# Reshaping a nanobody against a Capnocytophaga TonB domain protein

The starting design was a 121-residue nanobody directed at a TonB C-terminal domain-containing protein from Capnocytophaga. All structures here were computer models, and every binding outcome was predicted from them rather than measured.

Target sequence, possibly one domain of the protein: MFMKNLLFIIALSIISFQDFYAQETSDLASKEKEEKVYDETRPLDSFVLFTSCENVSRKEQEQCFKRNLDRIVETHFKYPEEAAKSKIQGRVNVTFRINTDGSITILDIYTRHKEFEYEARRIFSFIPKLIPARQDGKKVPLTFTYPIIFKL

Starting nanobody: QVQLVESGGGLVQAGDSLRLSCAASGLDFRKYVMGWFRQAPGREREFVASITYDGSPRYGTDSVKGRFAISRDNAKNTMYLQMNSLKPEDTAVYYCAAKPDRISGLSRMYWGQGTQVTVSS

In silico complex, binder last:
């Protein structure tokens, strides 16, 4: 009885796992696509905001966000010591998403020099939790790319 | 309005090939770096490949390098991803993305709606 039930349970579990995984994969991908990608064809109700930008007009929100982000990067920027010694210069492009909970996910950091990647991650760690964008009354994620220039 | 439309996804078996396409409109294609990202269930969206206007490719991980090839046809405003030797781990929604090639500050990325790629064992 136990060995027959064990073999049957294992077979059912394998079949159920494959069906469950396939269905879960499809359902989850659909939900994540709908939730994680806003509709480019419709306007935003409000842009991603720092708290200091909450009361500016919709027209000014993007500039207010850019200005505050630039300030954080500028304030916290430090040239990596090893790169400075070696006279290494370059550009870092940070691709990041502002999630619907206001947190930031870094999706990609493009640079030829690992030292700059580390510094870019460090700088971005100073960005506070943000107010997410809204579209049609719902919080939506937005994705950006930002250049950090390392020039001596 | 910028619009990116992916096509070419589907269900295939391990070892098969697929070619994804992304048709772009509402932008000056010559001024954009085009790219592919993918998102598997329960995972963060990850970079797959990108290509500059002059055709210089970049690939995200070693697991896709050598199997995937990105290309673009600037006359047709279309980018492609040739995916060879597909593995179950490549199962994901694949998103076309565009960012300005020359950026002096914060820039938005544009996204397509995605195309499903499913690779069975």
């Amino acid at each position: 009885m136990f060995m027959k039930n064990l073999l049957f349970i294992i077979a059912l579990s394998i079949i159920s796992f494959q069906d469950f995984y396939a269905q879960e994969t499809s359902d989850l991908a659909s939900k994540e696509k709908e939730e994680k990608v806003y509709d480019e064809t419709r306007p935003l109700d409000s842009f991603v905001l720092f708290t200091s930008c909450e009361n500016v007009s919709r027209k000014e929100q993007e500039q207010c966000f850019k200005r505050n982000l630039d300030r954080i990067v500028e304030t916290h920027f430090k040239y990596p010591e090893e790169a400075a010694k070696s006279k290494i210069q370059g550009r870092v492009n940070v691709t990041f998403r502002i999630n619907t909970d206001g947190s930031i996910t870094i999706l990609d950091i493009y640079t030829r020099h690992k030292e700059f990647e580390y510094e870019a991650r460090r700088i971005f760690s100073f960005i506070p939790k943000l107010i997410p964008a809204r579209q049609d009354g719902k919080k939506v994620p937005l994705t950006f790319t930002y250049p950090i220039i390392f020039k001596l | 309005q910028v619009q990116l439309v992916e096509s070419g996804g589907g269900l295939v078996q391990a070892g098969d090939s697929l070619r994804l396409s992304c048709a772009a409109s509402g932008l000056d294609f010559r001024k954009y770096v085009m790219g592919w990202f993918r998102q598997a269930p329960g995972r963060e969206r990850e970079f797959v490949a990108s290509i500059t206007y002059d055709g210089s490719p970049r690939y995200g991980t070693d697991s896709v390098k050598g199997r995937f090839a990105i290309s673009r046809d600037n006359a047709k405003n279309t980018m492609y991803l040739q995916m060879n030797s597909l593995k179950p781990e490549d199962t994901a929604v694949y998103y076309c993305a565009a960012k300005p090639d020359r950026i002096s500050g914060l820039s938005r990325m544009y996204w397509g709606q995605g195309t499903q790629v499913t690779v069975s064992s």

Residues are numbered sequentially along each chain, not by an antibody scheme.

The nanobody lay with its CDR3 loop along a target strand, its Ser107 and Met109 making backbone hydrogen bonds with the target's Thr145 and Thr143. Its Leu106 rested between a target helix and sheet, while its Arg108, Tyr110 and Trp111 met the target loop around Glu40. Elsewhere, the binder's Arg58 and Glu44 formed salt bridges with the target's Asp108 and Arg97, respectively.

Each mutant was built on the best design so far, called the baseline, and compared with it.

## 1. Valine in place of Leu106, aspartate in place of Tyr110

The predicted effect of these CDR3 changes on binding was strongly negative. Leu106 had nestled among the target's Phe65, Lys66, Phe96, Phe144 and Tyr146, and the binder's Tyr110 had leaned on the target's Glu40. The mutant could not be placed reliably on the target. Valine may have been too short for the aromatic pocket, and aspartate may have been repelled by Glu40, but their effects could not be separated.

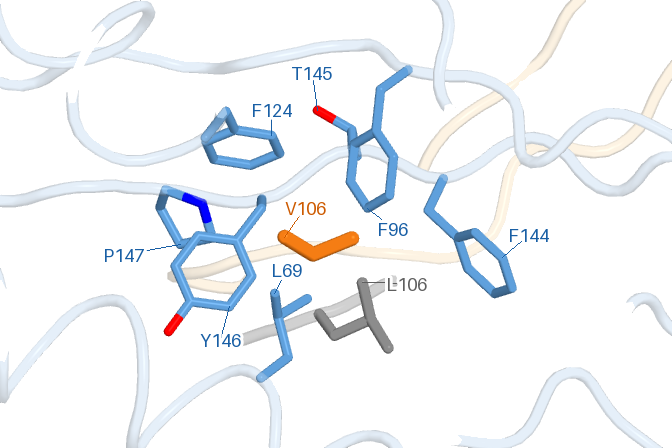
Valine in place of binder Leu106, overlaid on the earlier pose near target Phe96, Phe144 and Tyr146, with the old side chain gray, the new one orange and target residues blue. The close-ups each come from a single predicted structure, whose polar contacts are dashed; the text counts only contacts that most of the models share.

## 2. Arginine in place of Ser104

With this CDR3 change, predicted binding deteriorated relative to the baseline. Serine had only grazed the target's Pro147, and the arginine mutant had no dependable modeled position. So light a contact explained little, although a long, charged side chain may have been awkward at this point in the loop.

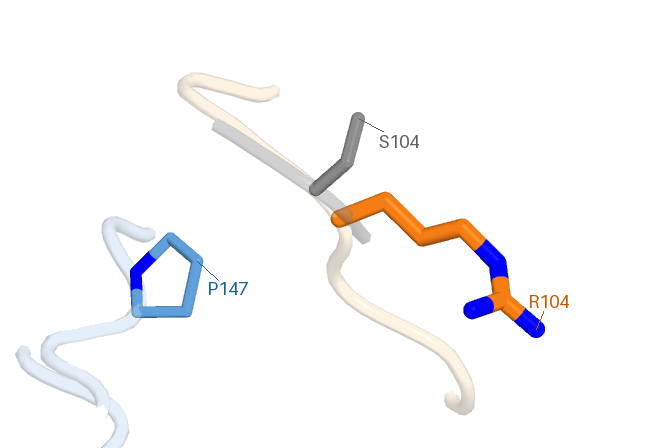
Arginine in place of binder Ser104, beside target Pro147.

## 3. Isoleucine in place of Gly105, leucine in place of Ser107

This CDR3 double mutant was predicted to be a far worse binder than the baseline. Gly105 had brushed the target's Thr145 and Pro147, and Ser107 had paired with the backbone of Thr145. No convincing complex emerged. Glycine permits backbone angles that isoleucine resists, and either added side chain could have crowded the loop away from the strand.

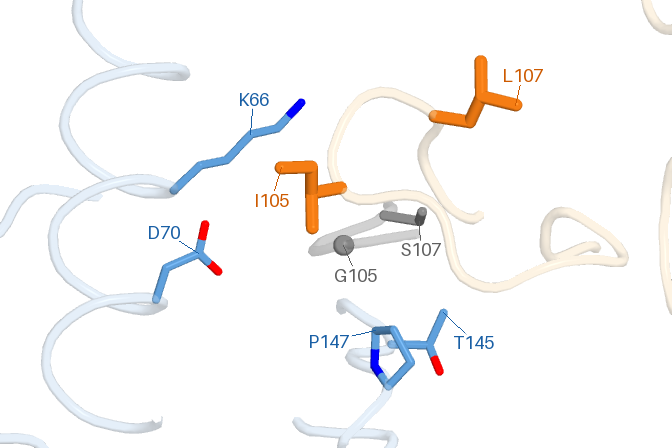
Isoleucine in place of binder Gly105 and leucine in place of Ser107, overlaid on the earlier pose near target Lys66, Asp70, Thr145 and Pro147.

## 4. Valine in place of Tyr110

The binder bearing this CDR3 change was expected to stick to the target far less well than the baseline. The tyrosine had lain against the target's Glu40, and with valine the binding arrangement became uncertain. Since valine carries no charge, the result suggested that the broad ring itself mattered, either to cover Glu40 or to support the loop.

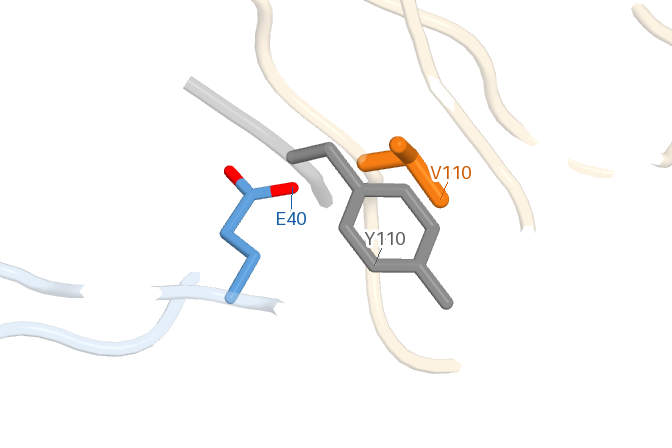
Valine in place of binder Tyr110, beside target Glu40.

## 5. Lysine in place of Ile103

When modeled, this CDR3 change appeared to enhance binding. Isoleucine had packed against the target's Thr145 and Pro147 while its backbone hydrogen-bonded to the target's Arg91. Lysine kept the hydrogen bond but gave up that packing, so the contacts did not account for the gain. This mutant became the baseline.

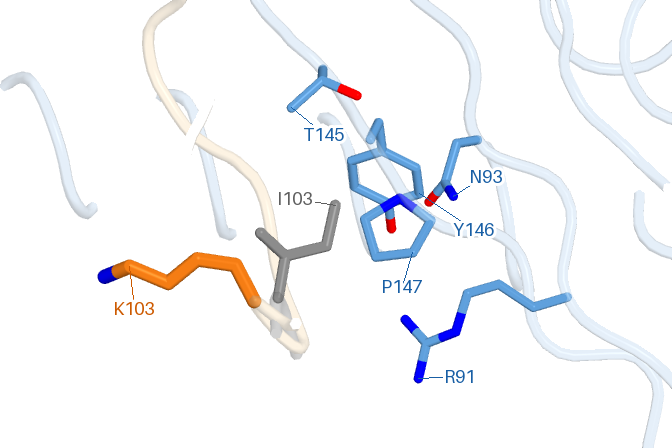
Lysine in place of binder Ile103, near target Arg91, Thr145 and Pro147.

## 6. Isoleucine in place of Arg58

This CDR2 mutant probably bound much less strongly, according to the prediction. Arg58 had formed a salt bridge with the target's Asp108 and packed against the target's Tyr110, both on a strand. The mutant found no well-defined placement. Isoleucine has neither the charge nor the reach of arginine, which likely cost it this attachment.

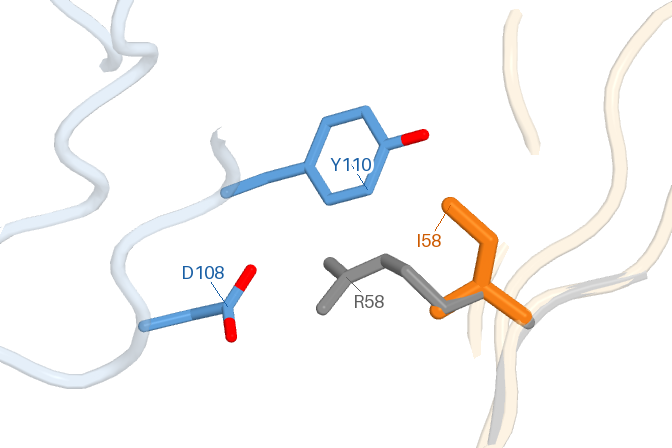
Isoleucine in place of binder Arg58, overlaid on the earlier pose beside target Asp108 and Tyr110.

## 7. Asparagine in place of Leu106

The computed effect of this CDR3 change on binding was sharply negative. Leucine had occupied the pocket lined by the target's Phe65, Phe96, Phe144 and Tyr146, and without it no trustworthy complex was obtained. Asparagine is similar in size, but its amide needs hydrogen-bond partners. Burying it among aromatic rings was probably costly.

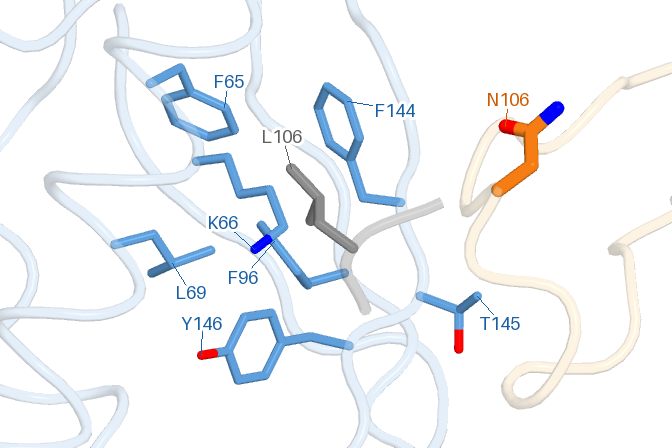
Asparagine in place of binder Leu106, overlaid on the earlier pose among target Phe65, Phe96, Phe144 and Tyr146.

## 8. Lysine in place of Arg58

Relative to the baseline, predicted binding deteriorated greatly with this CDR2 change. Lysine preserved the positive charge that had faced the target's Asp108, yet the mutant's position was left in doubt. Charge alone seemed insufficient. Arginine's flat guanidinium group can donate hydrogen bonds to a carboxylate while lying against a ring such as the target's Tyr110, a combination lysine imitates poorly.

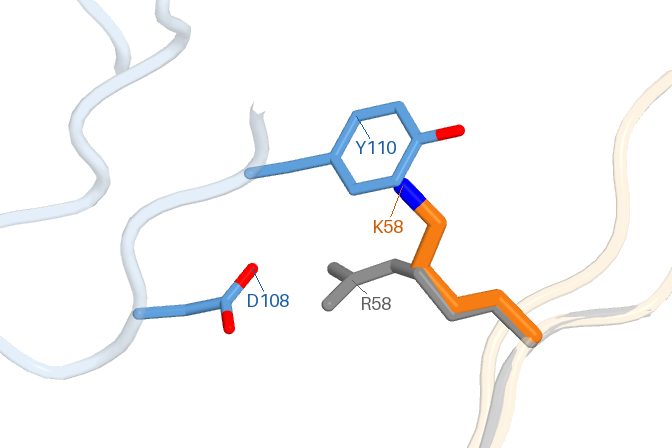
Lysine in place of binder Arg58, overlaid on the earlier pose beside target Asp108 and Tyr110.

## 9. Tryptophan in place of Lys99, threonine in place of Arg102

This CDR3 double mutant was a better binder than the baseline in the prediction. Tryptophan packed on the target's Thr145, as lysine had, while neither residue at position 102 touched the target consistently. The binder's Met109 also gained contact with Thr145. Its Glu44 picked up packing on the target's Leu107 but drew near the like-charged Glu35, and its Trp111 lost contact with that leucine.

A broader surface over Thr145 may have helped, as may less positive charge near the target's Arg91. Neither change could be credited alone, and both were carried into the new baseline.

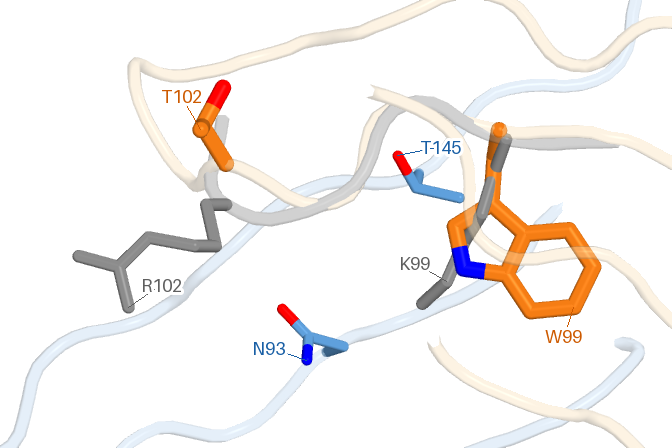
Tryptophan in place of binder Lys99 and threonine in place of Arg102, with target Asn93 and Thr145.

## 10. Serine in place of Arg108

With this CDR3 change, the binder was expected to stick far more weakly than the baseline. Its Arg108 had hydrogen-bonded to the target's Tyr38, formed a salt bridge with Glu40 and packed on Phe144, linking a target loop and strand. The mutant yielded no credible arrangement, probably because short, neutral serine could not span that gap.

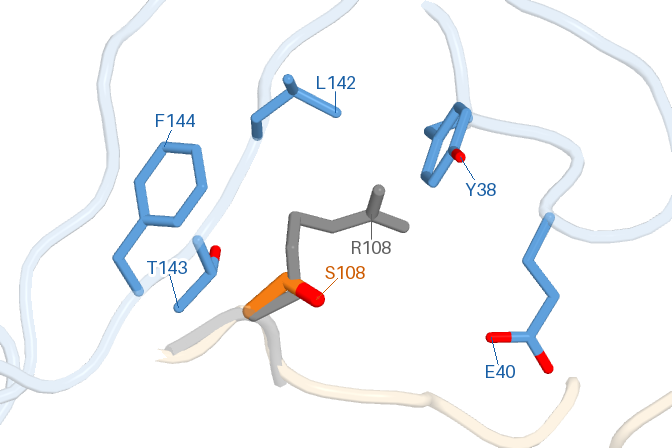
Serine in place of binder Arg108, near target Tyr38, Glu40 and Phe144.

## 11. Valine in place of Met109

In the model, this CDR3 change appeared to strengthen binding. Methionine had touched the target's Thr95, Thr143, Phe144 and Thr145. Valine retained only the packing on Thr143 and Phe144, along with the backbone hydrogen bond to Thr143. Valine is less flexible and favors an extended backbone, so it may have steadied the strand pairing despite touching less. The change joined the baseline.

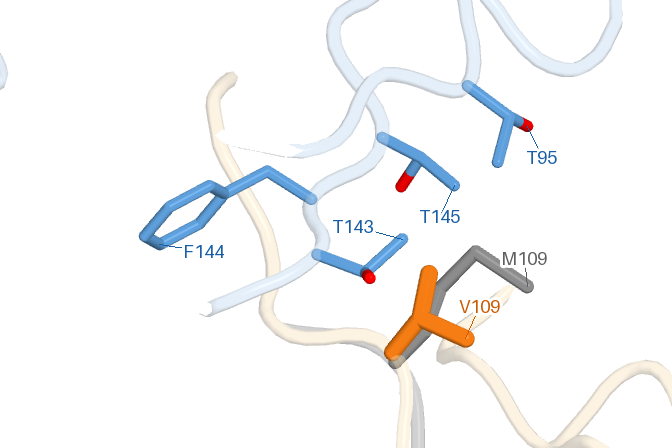
Valine in place of binder Met109, near target Thr95, Thr143, Phe144 and Thr145.

## 12. Tyrosine in place of Lys103, isoleucine in place of Leu106

By prediction, this CDR3 double mutant probably bound about as strongly as the baseline. Lys103 had by now come to rest against the target's Arg91, and tyrosine kept that contact while also reaching Ile149. Isoleucine touched the same pocket residues as leucine, consistent with their shared size and nonpolar character. The extra contact brought no clear net benefit, and neither change was kept.

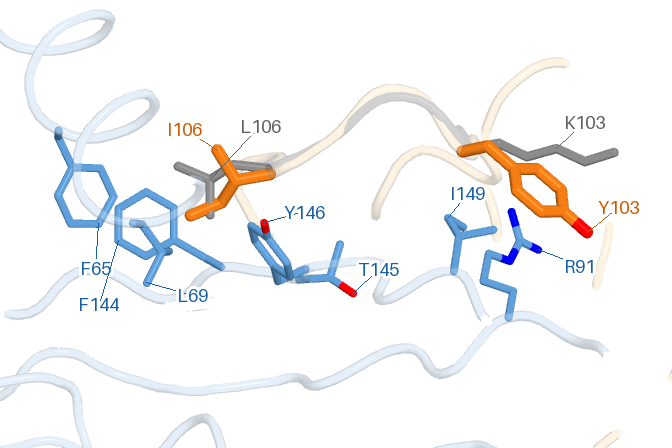
Tyrosine in place of binder Lys103 and isoleucine in place of Leu106, with target Phe65, Arg91, Tyr146 and Ile149.

## 13. Phenylalanine in place of Arg58, leucine in place of Ser107

The modeled effect of these CDR2 and CDR3 changes on binding was severely negative. Arg58 had paired with the target's Asp108, and Ser107 with the backbone of the target's Thr145, but the mutant could not be positioned with any certainty. Phenylalanine cannot form a salt bridge, and leucine may have crowded the strand. Given the earlier results at position 58, losing arginine could have been enough.

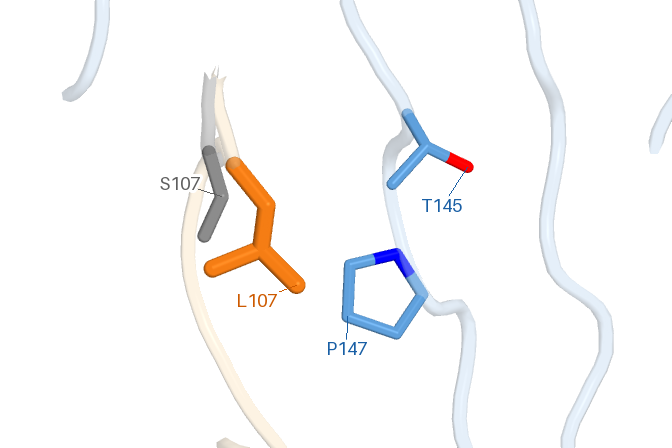
Leucine in place of binder Ser107, near target Thr145 and Pro147.

## 14. Histidine in place of Trp99, isoleucine in place of Leu106

With these CDR3 changes, predicted binding remained essentially at the baseline level. Histidine took over tryptophan's packing on the target's Thr145, isoleucine again preserved the pocket contacts, and the binder's framework residue Phe37 gained contact with the target's Asp108. A smaller ring seemed adequate at position 99, at least in this combination. The baseline stayed as it was.

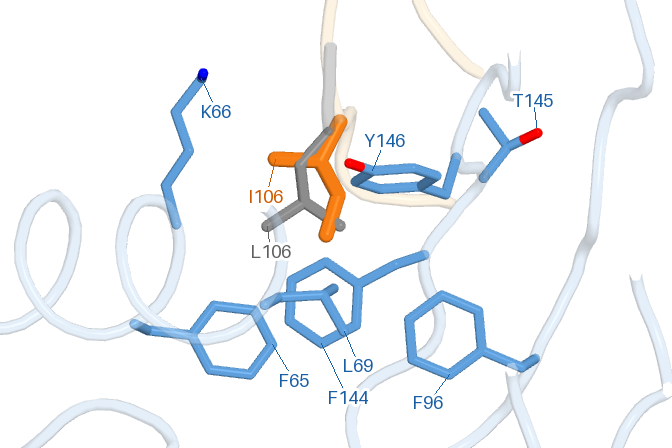
Isoleucine in place of binder Leu106, among target Phe65, Phe96, Phe144 and Tyr146.

## 15. Tryptophan in place of Arg58, isoleucine in place of Val109

This mutant, changed in CDR2 and CDR3, was computed to be a much poorer binder than the baseline. Tryptophan exchanged the salt bridge to the target's Asp108 for a hydrogen bond and packed on the target's Tyr110 and Thr111. Isoleucine kept valine's contacts and added the target's Thr145.

The binder's Phe37 gained packing on the target's Thr95 and Leu107, but its Glu44 lost Thr105 and Leu107, and its Leu106 lost Lys66. The missing salt bridge was a plausible cause of the decline, though isoleucine's share remained unknown. Neither change was kept.

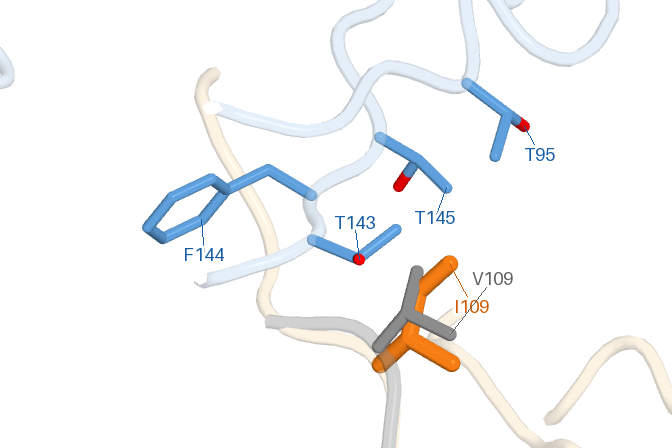
Isoleucine in place of binder Val109, near target Thr95, Thr143, Phe144 and Thr145.

## The best design and what the target favored

The best design was mutant 11, predicted to bind far better than the starting nanobody, with a confidently modeled interface. It carried tryptophan in place of Lys99, threonine in place of Arg102, lysine in place of Ile103 and valine in place of Met109.

Final nanobody: QVQLVESGGGLVQAGDSLRLSCAASGLDFRKYVMGWFRQAPGREREFVASITYDGSPRYGTDSVKGRFAISRDNAKNTMYLQMNSLKPEDTAVYYCAAWPDTKSGLSRVYWGQGTQVTVSS

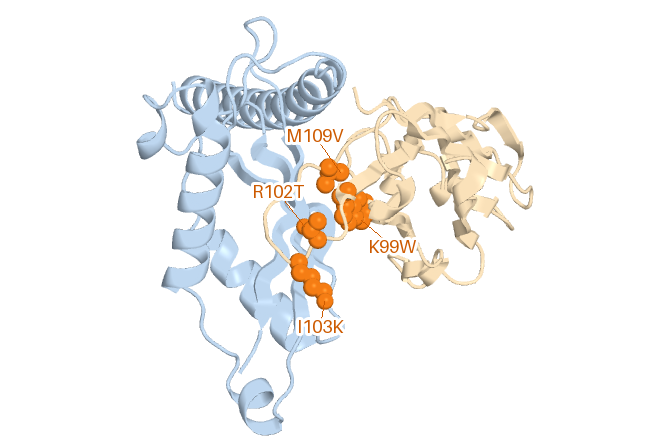
The final complex, with the target pale blue, the binder pale orange and the side chains that differ from the start shown as orange spheres.

The predictions favored a CDR3 paired with the target strand at Thr143 and Thr145, with valine preferred to methionine at binder position 109. The aromatic pocket suited leucine at position 106, and isoleucine appeared tolerable. The target's acidic sites called for arginine, at binder position 58 for Asp108 and at position 108 for Glu40, with the binder's Tyr110 also lying against Glu40.

Binder positions 99 to 103 offered more freedom. Tryptophan or histidine at 99 and lysine or tyrosine at 103 gave similar predicted binding in the combinations tried. In the final model, the binder's Asp101, Thr102 and Lys103 all engaged the target's Arg91.

The predictions argued against replacing either anchoring arginine, even with lysine at 58, and against a polar residue at 106 or a small one at 110. They also disfavored arginine at 104 and, less certainly because those changes never came alone, bulk at 105 and 107.